# Mutating a minibinder against a halobacterial output domain protein

The target is a halobacterial output domain-containing protein from Halobacteria, and the sequence used here may be one domain of it. Its binding site combines an exposed strand edge, a neighboring helical patch rich in nonpolar side chains, and an arginine-bearing loop.

Target sequence: MASADDDTEAVVFESAFDPTDGPVSLRVVEAVATFYEVESTDIDPLYSVIDSDALDALFDPSRTGRRLKGVVTFQYENVAVSVNGDGTIRLSDPA

Starting binder, 63 residues: SNKKYIYLEIKAKDKNGDTVGSMELEYEADDDEEDEEIVKLAFAIFSHKGDDFIFEFKEREIN

The two are predicted to dock like this:
Amino acid sequence: MASADDDTEAVVFESAFDPTDGPVSLRVVEAVATFYEVESTDIDPLYSVIDSDALDALFDPSRTGRRLKGVVTFQYENVAVSVNGDGTIRLSDPA
Amino acid sequence: SNKKYIYLEIKAKDKNGDTVGSMELEYEADDDEEDEEIVKLAFAIFSHKGDDFIFEFKEREIN
Repeated sequence: MASADDDTEAVVFESAFDPTDGPVSLRVVEAVATFYEVESTDIDPLYSVIDSDALDALFDPSRTGRRLKGVVTFQYENVAVSVNGDGTIRLSDPA
Repeated sequence: SNKKYIYLEIKAKDKNGDTVGSMELEYEADDDEEDEEIVKLAFAIFSHKGDDFIFEFKEREIN
């Protein structure tokens, strides 16, 4: 049953990540796989749509030397993915 | 405040003009080399091999 209690901005899935627990690209793939109720190996690799190593480096404070604020948004597996520097990954209907 | 912040906005568009990715980042300005690395990584995310995107880019300092 899809939940629509008070979410009117087309966000269909949300999860948290901690960059100290591994690369954010892994968490993005896991979020998408969870949303579709499949295994991570059943979906295309993230690198097929963006440079996932660059994404990981951008959100890794040990690489950038500082904590970033903001959001990166891209299309992946027929959803819009947003990665927020506050530690949130959101999936939305595609643009 | 003695601290300076950089606001960075990138929109990546395909050849049809549709936005395929975007970012808005804010970070404290620091060493020039590290600041340049952040910009390099931001552009790299959308510079996927095989596709040329058109980038709309804005960068400014804020206090």

At the start, S22, E24 and E26 in the binder's second strand form backbone hydrogen bonds with target T73, V71 and K69. The binder's helix lays L41 and I45 against the patch around target A54 and L58, while binder E34 and D35 form salt bridges with target R66.

All structures and outcomes here are computed, and none is measured. Each step mutates the template, meaning the best design so far, and is compared with it.

## Step 1: I45V and F46S

The helix mutations I45V and F46S score below the template. Binder I45 contacts target I50, A54, L55 and L58 and makes a backbone hydrogen bond to D51, whereas the shorter valine keeps only A54 and L55. Serine also gives up the phenylalanine's contact with target I50, so either mutation could account for the drop.

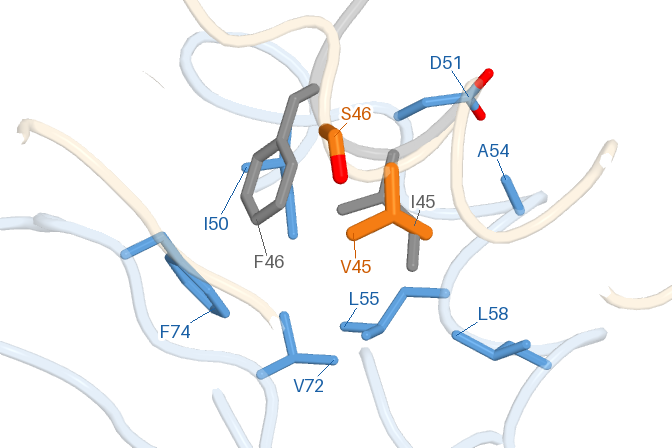
I45V and F46S, with old side chains in gray, new ones in orange, and target residues including I50, A54, L55 and L58 in blue. Dashes in these pictures mark polar contacts in a single prediction; the text follows the consensus of the predictions, so the two can differ.

## Step 2: E37L and I45E

With E37L and I45E in the helix, the design scores far below the template. Binder E37 has only a glancing contact with target R63 to lose, but position 45 loses all its steady contacts. The likely cause is the cost of placing a carboxylate among nonpolar side chains.

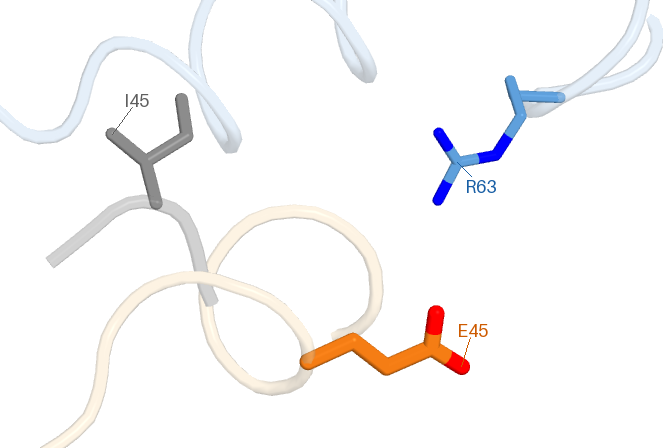
I45E, with the old binder overlaid on the new pose and target R63 drawn.

## Step 3: E24L and F46Y

E24L in the strand and F46Y in the helix score level with the template, which is retained. Position 24 bonds to target V71 through its backbone, as leucine can do equally well. Tyrosine trades packing against target I50 for a hydrogen bond to the T73 backbone, apparently an even exchange.

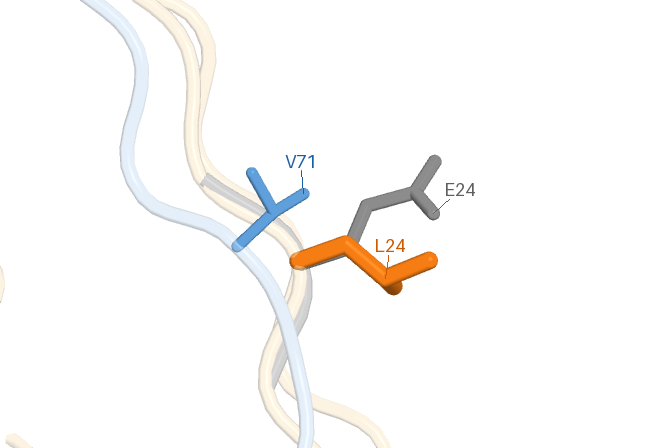
E24L beside target V71.

## Step 4: E24M and I45Y

Pairing E24M with I45Y gives a score far below the template. Binder M24 keeps the strand pairing. Y45 reaches target V72 but leaves A54 and L58, and binder L41 also loses target A54. This suggests that the long, flat ring fits poorly in the space isoleucine occupies.

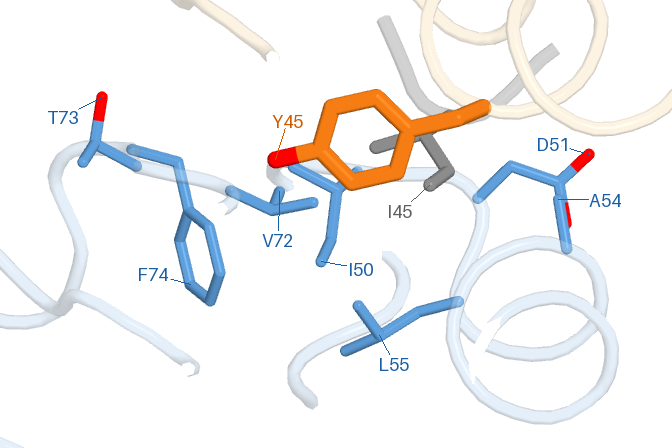
I45Y among target I50, D51, A54, L55 and V72.

## Step 5: L25W and I45R

L25W in the strand and I45R in the helix score far below the template. Both original side chains rest against target L58. The mutant cannot be placed reliably on the target, so its contacts offer no explanation; tryptophan's bulk and arginine's charge are both possible causes.

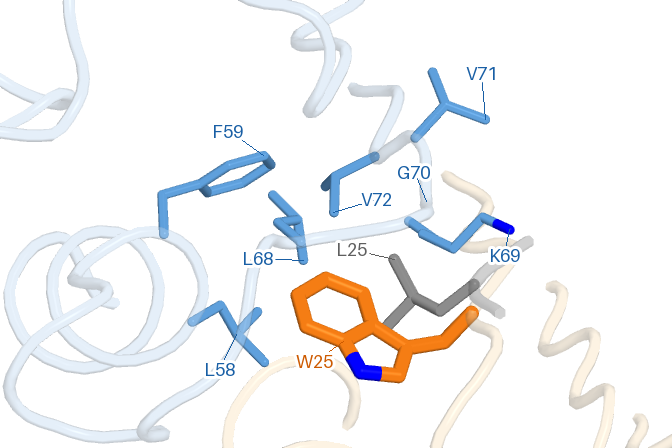
L25W with target L58, L68, G70 and V72.

## Step 6: L25W and E28K

The strand mutations L25W and E28K score about the same as the template and are not kept. Position 25 shifts from target L58 and G70 to L68, while binder M23 and I38 pick up L58. Position 28 loses its backbone hydrogen bond to target R66. Since tryptophan is tolerated here, I45R is the likelier cause of the drop in step 5.

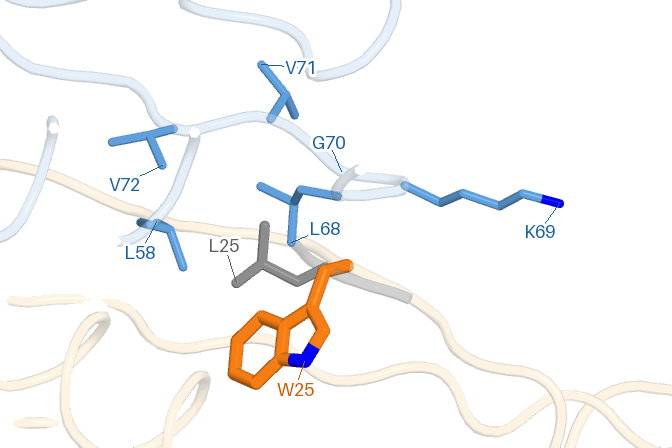
L25W near target L58, L68, K69 and G70.

## Step 7: M23A and E26V

M23A and E26V, both in the strand, score above the template and are carried forward. Alanine largely gives up methionine's packing against target V72, and binder I45 now reaches that residue. V26 preserves the backbone bond to target K69. The smaller side chain may let the helix settle closer, and valine's preference for strands may steady the pairing, but the two effects are not separated.

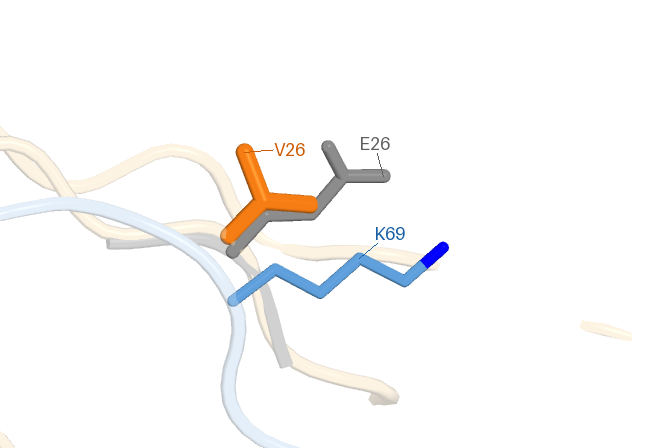
E26V opposite target K69.

## Step 8: L41G and A44G

Two helix mutations, L41G and A44G, put the score below the template. Binder L41 covers target A54, A57 and L58, while glycine only grazes A54. Position 44 stays marginal to the interface. Lost packing and glycine's tendency to loosen helices are both plausible reasons.

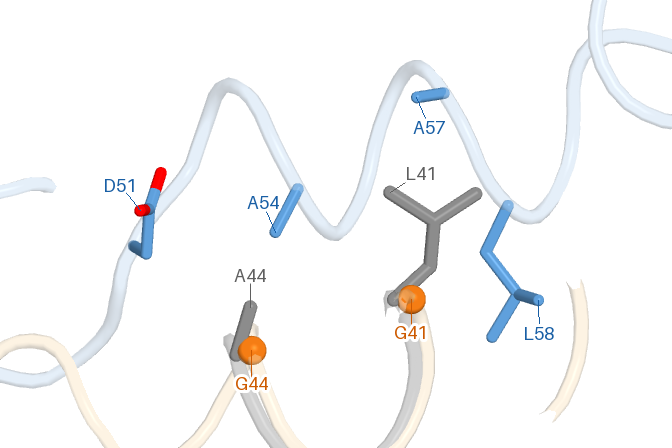
L41G and A44G facing target D51, A54, A57 and L58.

## Step 9: I38K and L41K

The design with I38K and L41K in the helix scores below the template. Position 38 moves from target T64 and L68 to L58, and position 41 keeps A57 and L58 but loses A54. Both lysines now lie against a nonpolar leucine, near a positively charged loop, which is probably a poor setting for them.

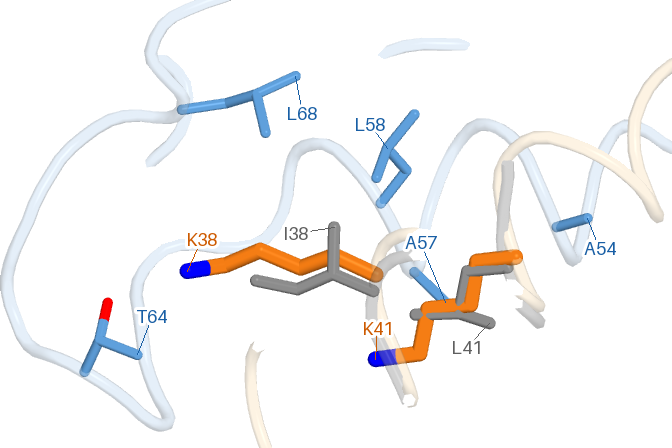
I38K and L41K with target A54, A57, L58, T64 and L68.

## Step 10: E37Q and L41I

E37Q and L41I leave the score essentially unchanged, and the template stands. Isoleucine covers target A54, A57 and L58 just as leucine does. Glutamine loses the salt bridge that binder E37 makes with target R63 in this template, suggesting that this charge pair contributes little.

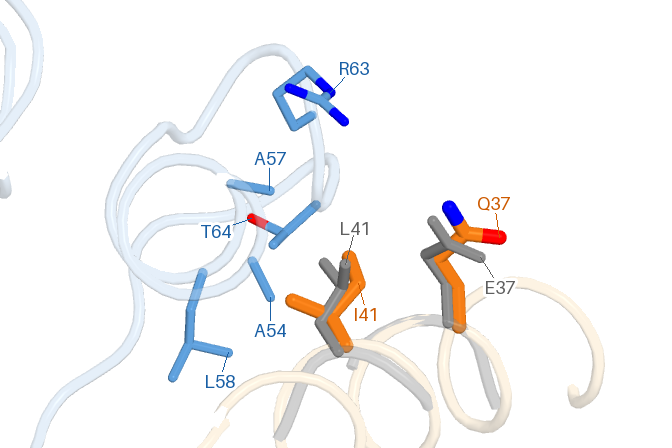
E37Q and L41I near target A54, A57, L58 and R63.

## Step 11: G21A and H48P

With G21A in the strand and H48P in the loop after the helix, the design scores above the template and replaces it. Alanine's methyl group turns a faint contact with target F74 into packing. Proline gives up histidine's hydrogen bonds to the backbone of target V49 and I50, but lies against both and adds D51.

Elsewhere, binder V20 gains a backbone hydrogen bond to target Q75, and binder F46 and K49 meet target V72 and V49, respectively. The salt bridge to target R63 disappears. Closer packing and a stiffer loop may both help, though neither mutation is tested alone.

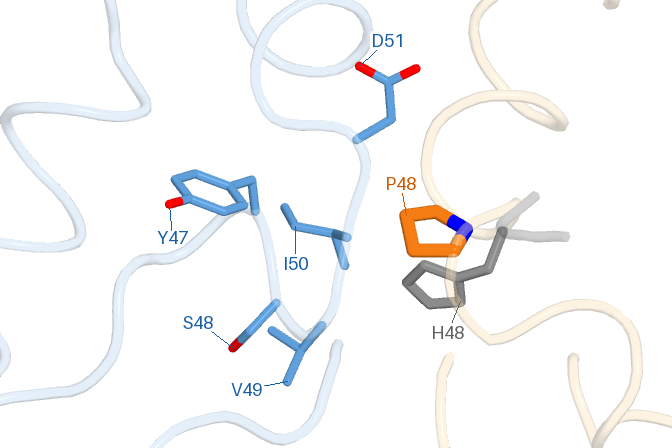
H48P alongside target Y47, S48, V49, I50 and D51.

## Step 12: Y27E and I45W

Y27E in the strand and I45W in the helix score far below the template. Glutamate replaces tyrosine's packing against target R66 and L68 with a salt bridge to R66. Tryptophan gains target F74 but loses L58. Binder V20 and L25 also lose their target contacts, as if the large ring were prying the strand away.

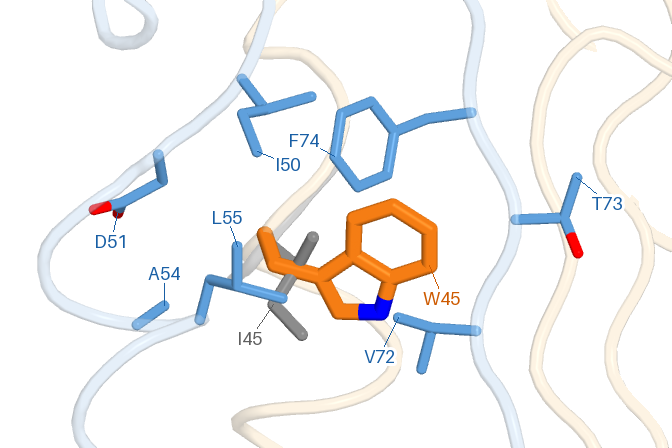
I45W among target I50, A54, L55, V72 and F74.

## Step 13: D31T and L41I

The loop mutation D31T, together with L41I, scores on a par with the template and is set aside. Position 31 has no lasting target contact in either form. I41 adds target A54 to the A57 and L58 contacts of the current leucine. Binder E28 and D35 lose their bonds to target R66 with no evident net cost.

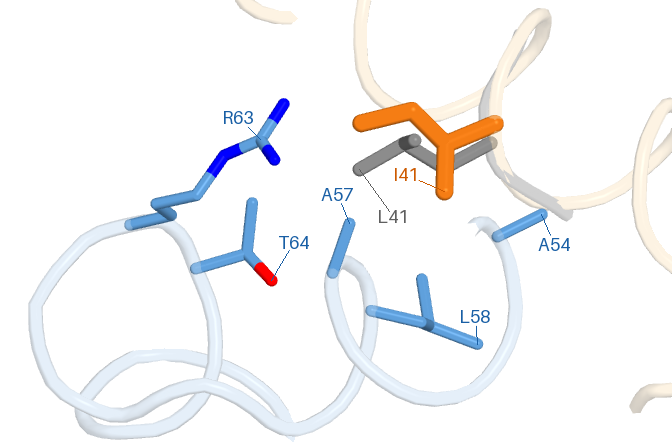
L41I facing target A54, A57 and L58.

## Step 14: E34S and I45L

E34S and I45L in the helix score level with the template, so neither is adopted. Leucine reproduces all of isoleucine's contacts, consistent with a pocket that suits an aliphatic side chain of this size. Serine replaces a salt bridge to target R66 with a hydrogen bond to R67. Binder E28 and D35 also switch to target R67, so this loop appears to allow alternative arrangements.

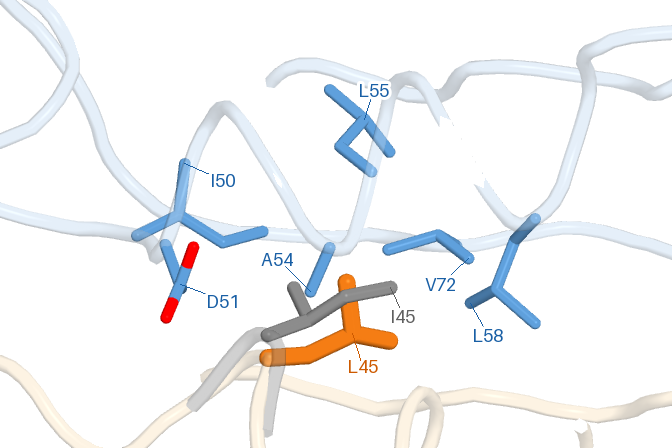
I45L surrounded by target I50, A54, L55, L58 and V72.

## Step 15: E24R and L41Q

The score holds steady with E24R and L41Q, and the template is retained. Reversing the charge at position 24 leaves its backbone bond to target V71 intact. Glutamine keeps target A57 but loses L58, suggesting that position 41 is exposed enough to accept a neutral polar group.

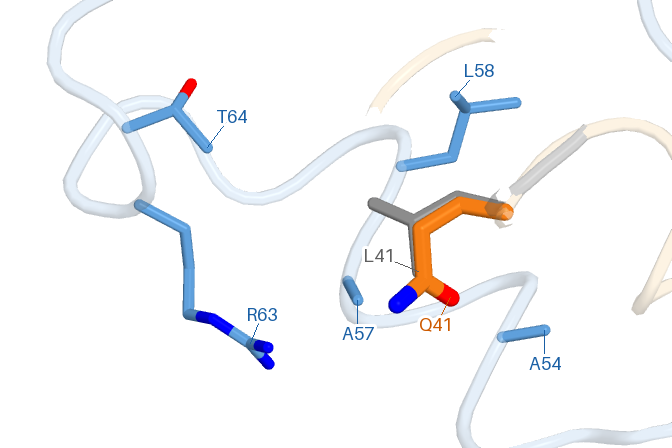
L41Q near target A54, A57 and L58.

## Step 16: V26Q and A42I

V26Q in the strand and A42I in the helix score about even with the template and are not carried forward. Glutamine maintains the backbone bond to target K69, so valine does not seem essential there. I42 packs against target L58, which alanine only brushes, but binder I45 loses target V72. These changes may offset each other.

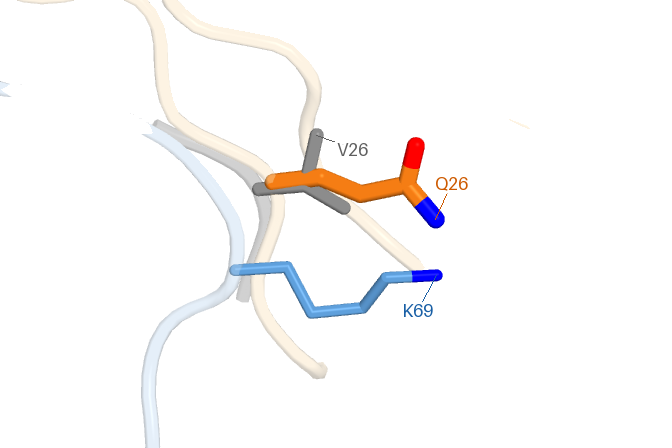
V26Q opposite target K69.

## Step 17: A42S and K49V

Combining A42S in the helix with K49V in the following loop scores below the template. Position 42 still only brushes target L58, while the binder's new valine loses most of lysine's contact with target V49. That loss, or a hydroxyl in nonpolar surroundings, could matter, but the contacts do not settle it.

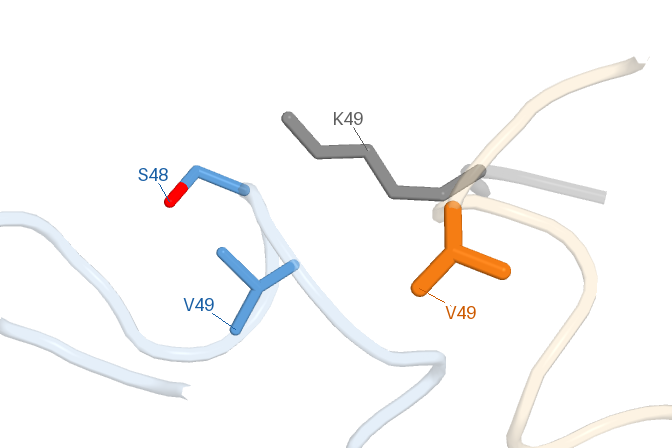
Binder mutation K49V beside target S48 and V49.

## Step 18: A23I and F46L

A23I in the strand and F46L in the helix send the score far below the template. Isoleucine now packs against target V72, while position 46 loses that residue and has no stable partner. Binder I45 and P48 lose target I50, and the bond to target Q75 goes too. A branched residue at 23 may crowd the helix, although removing the aromatic ring could also be responsible.

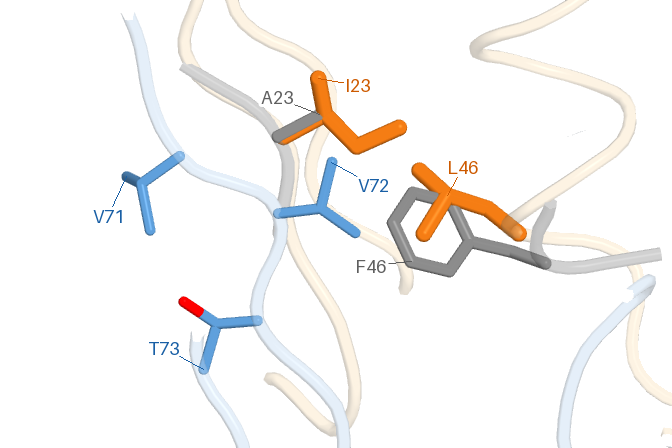
A23I and F46L with target V71, V72 and T73.

## Step 19: T19V and L41I

T19V, in the loop before the second strand, and L41I score much like the template and are not kept. Position 19 only skims target A95 with either residue. I41 again covers target A54, A57 and L58, and binder E34 loses its salt bridge to target R66 with little apparent effect.

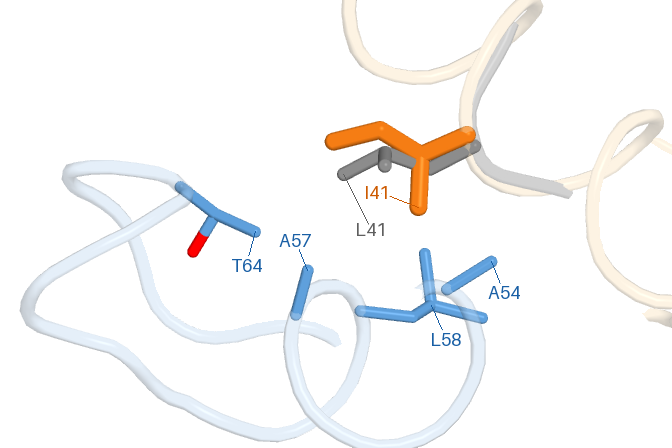
L41I with target A54, A57, L58 and T64.

## The final design

The best design is the template from step 11, carrying G21A, M23A, E26V and H48P. It scores far above the starting binder, and its interface is predicted with confidence.

Final sequence: SNKKYIYLEIKAKDKNGDTVASAELVYEADDDEEDEEIVKLAFAIFSPKGDDFIFEFKEREIN

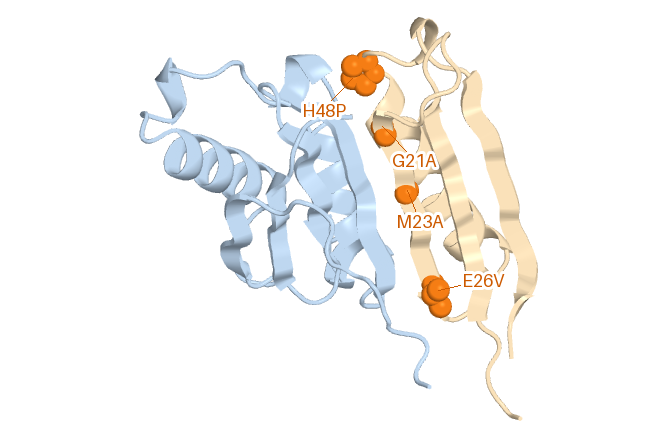
The final complex, with the target in pale blue, the binder in pale orange, and side chains that differ from the start as orange spheres.

## What this target wants from a binder

The predictions favor a strand paired with target K69, V71 and T73, next to a helix covering the nonpolar patch. Binder position 45 appears to anchor that helix among target I50, A54, L55, L58 and V72. Isoleucine or leucine suits it. The design with valine there scores lower, and those with charged or aromatic residues score far lower, though each carries a second mutation.

Around this anchor, the predictions favor alanine at binder positions 21 and 23, an aromatic ring at 46 and proline at 48, all inferred from paired mutations. Binder I38, Y27 and K49 also pack against the target, and the designs replacing them score lower. Position 41 accepts leucine, isoleucine or glutamine, while pairs of glycines or lysines on this helix face are best avoided.

Binder positions 24 and 26 bond through their backbones and tolerate varied side chains, and position 25 accommodates leucine or tryptophan. Individual salt bridges to target R63 and R66 come and go with little effect, so predicted binding seems to rest mainly on strand pairing and closely fitted nonpolar packing.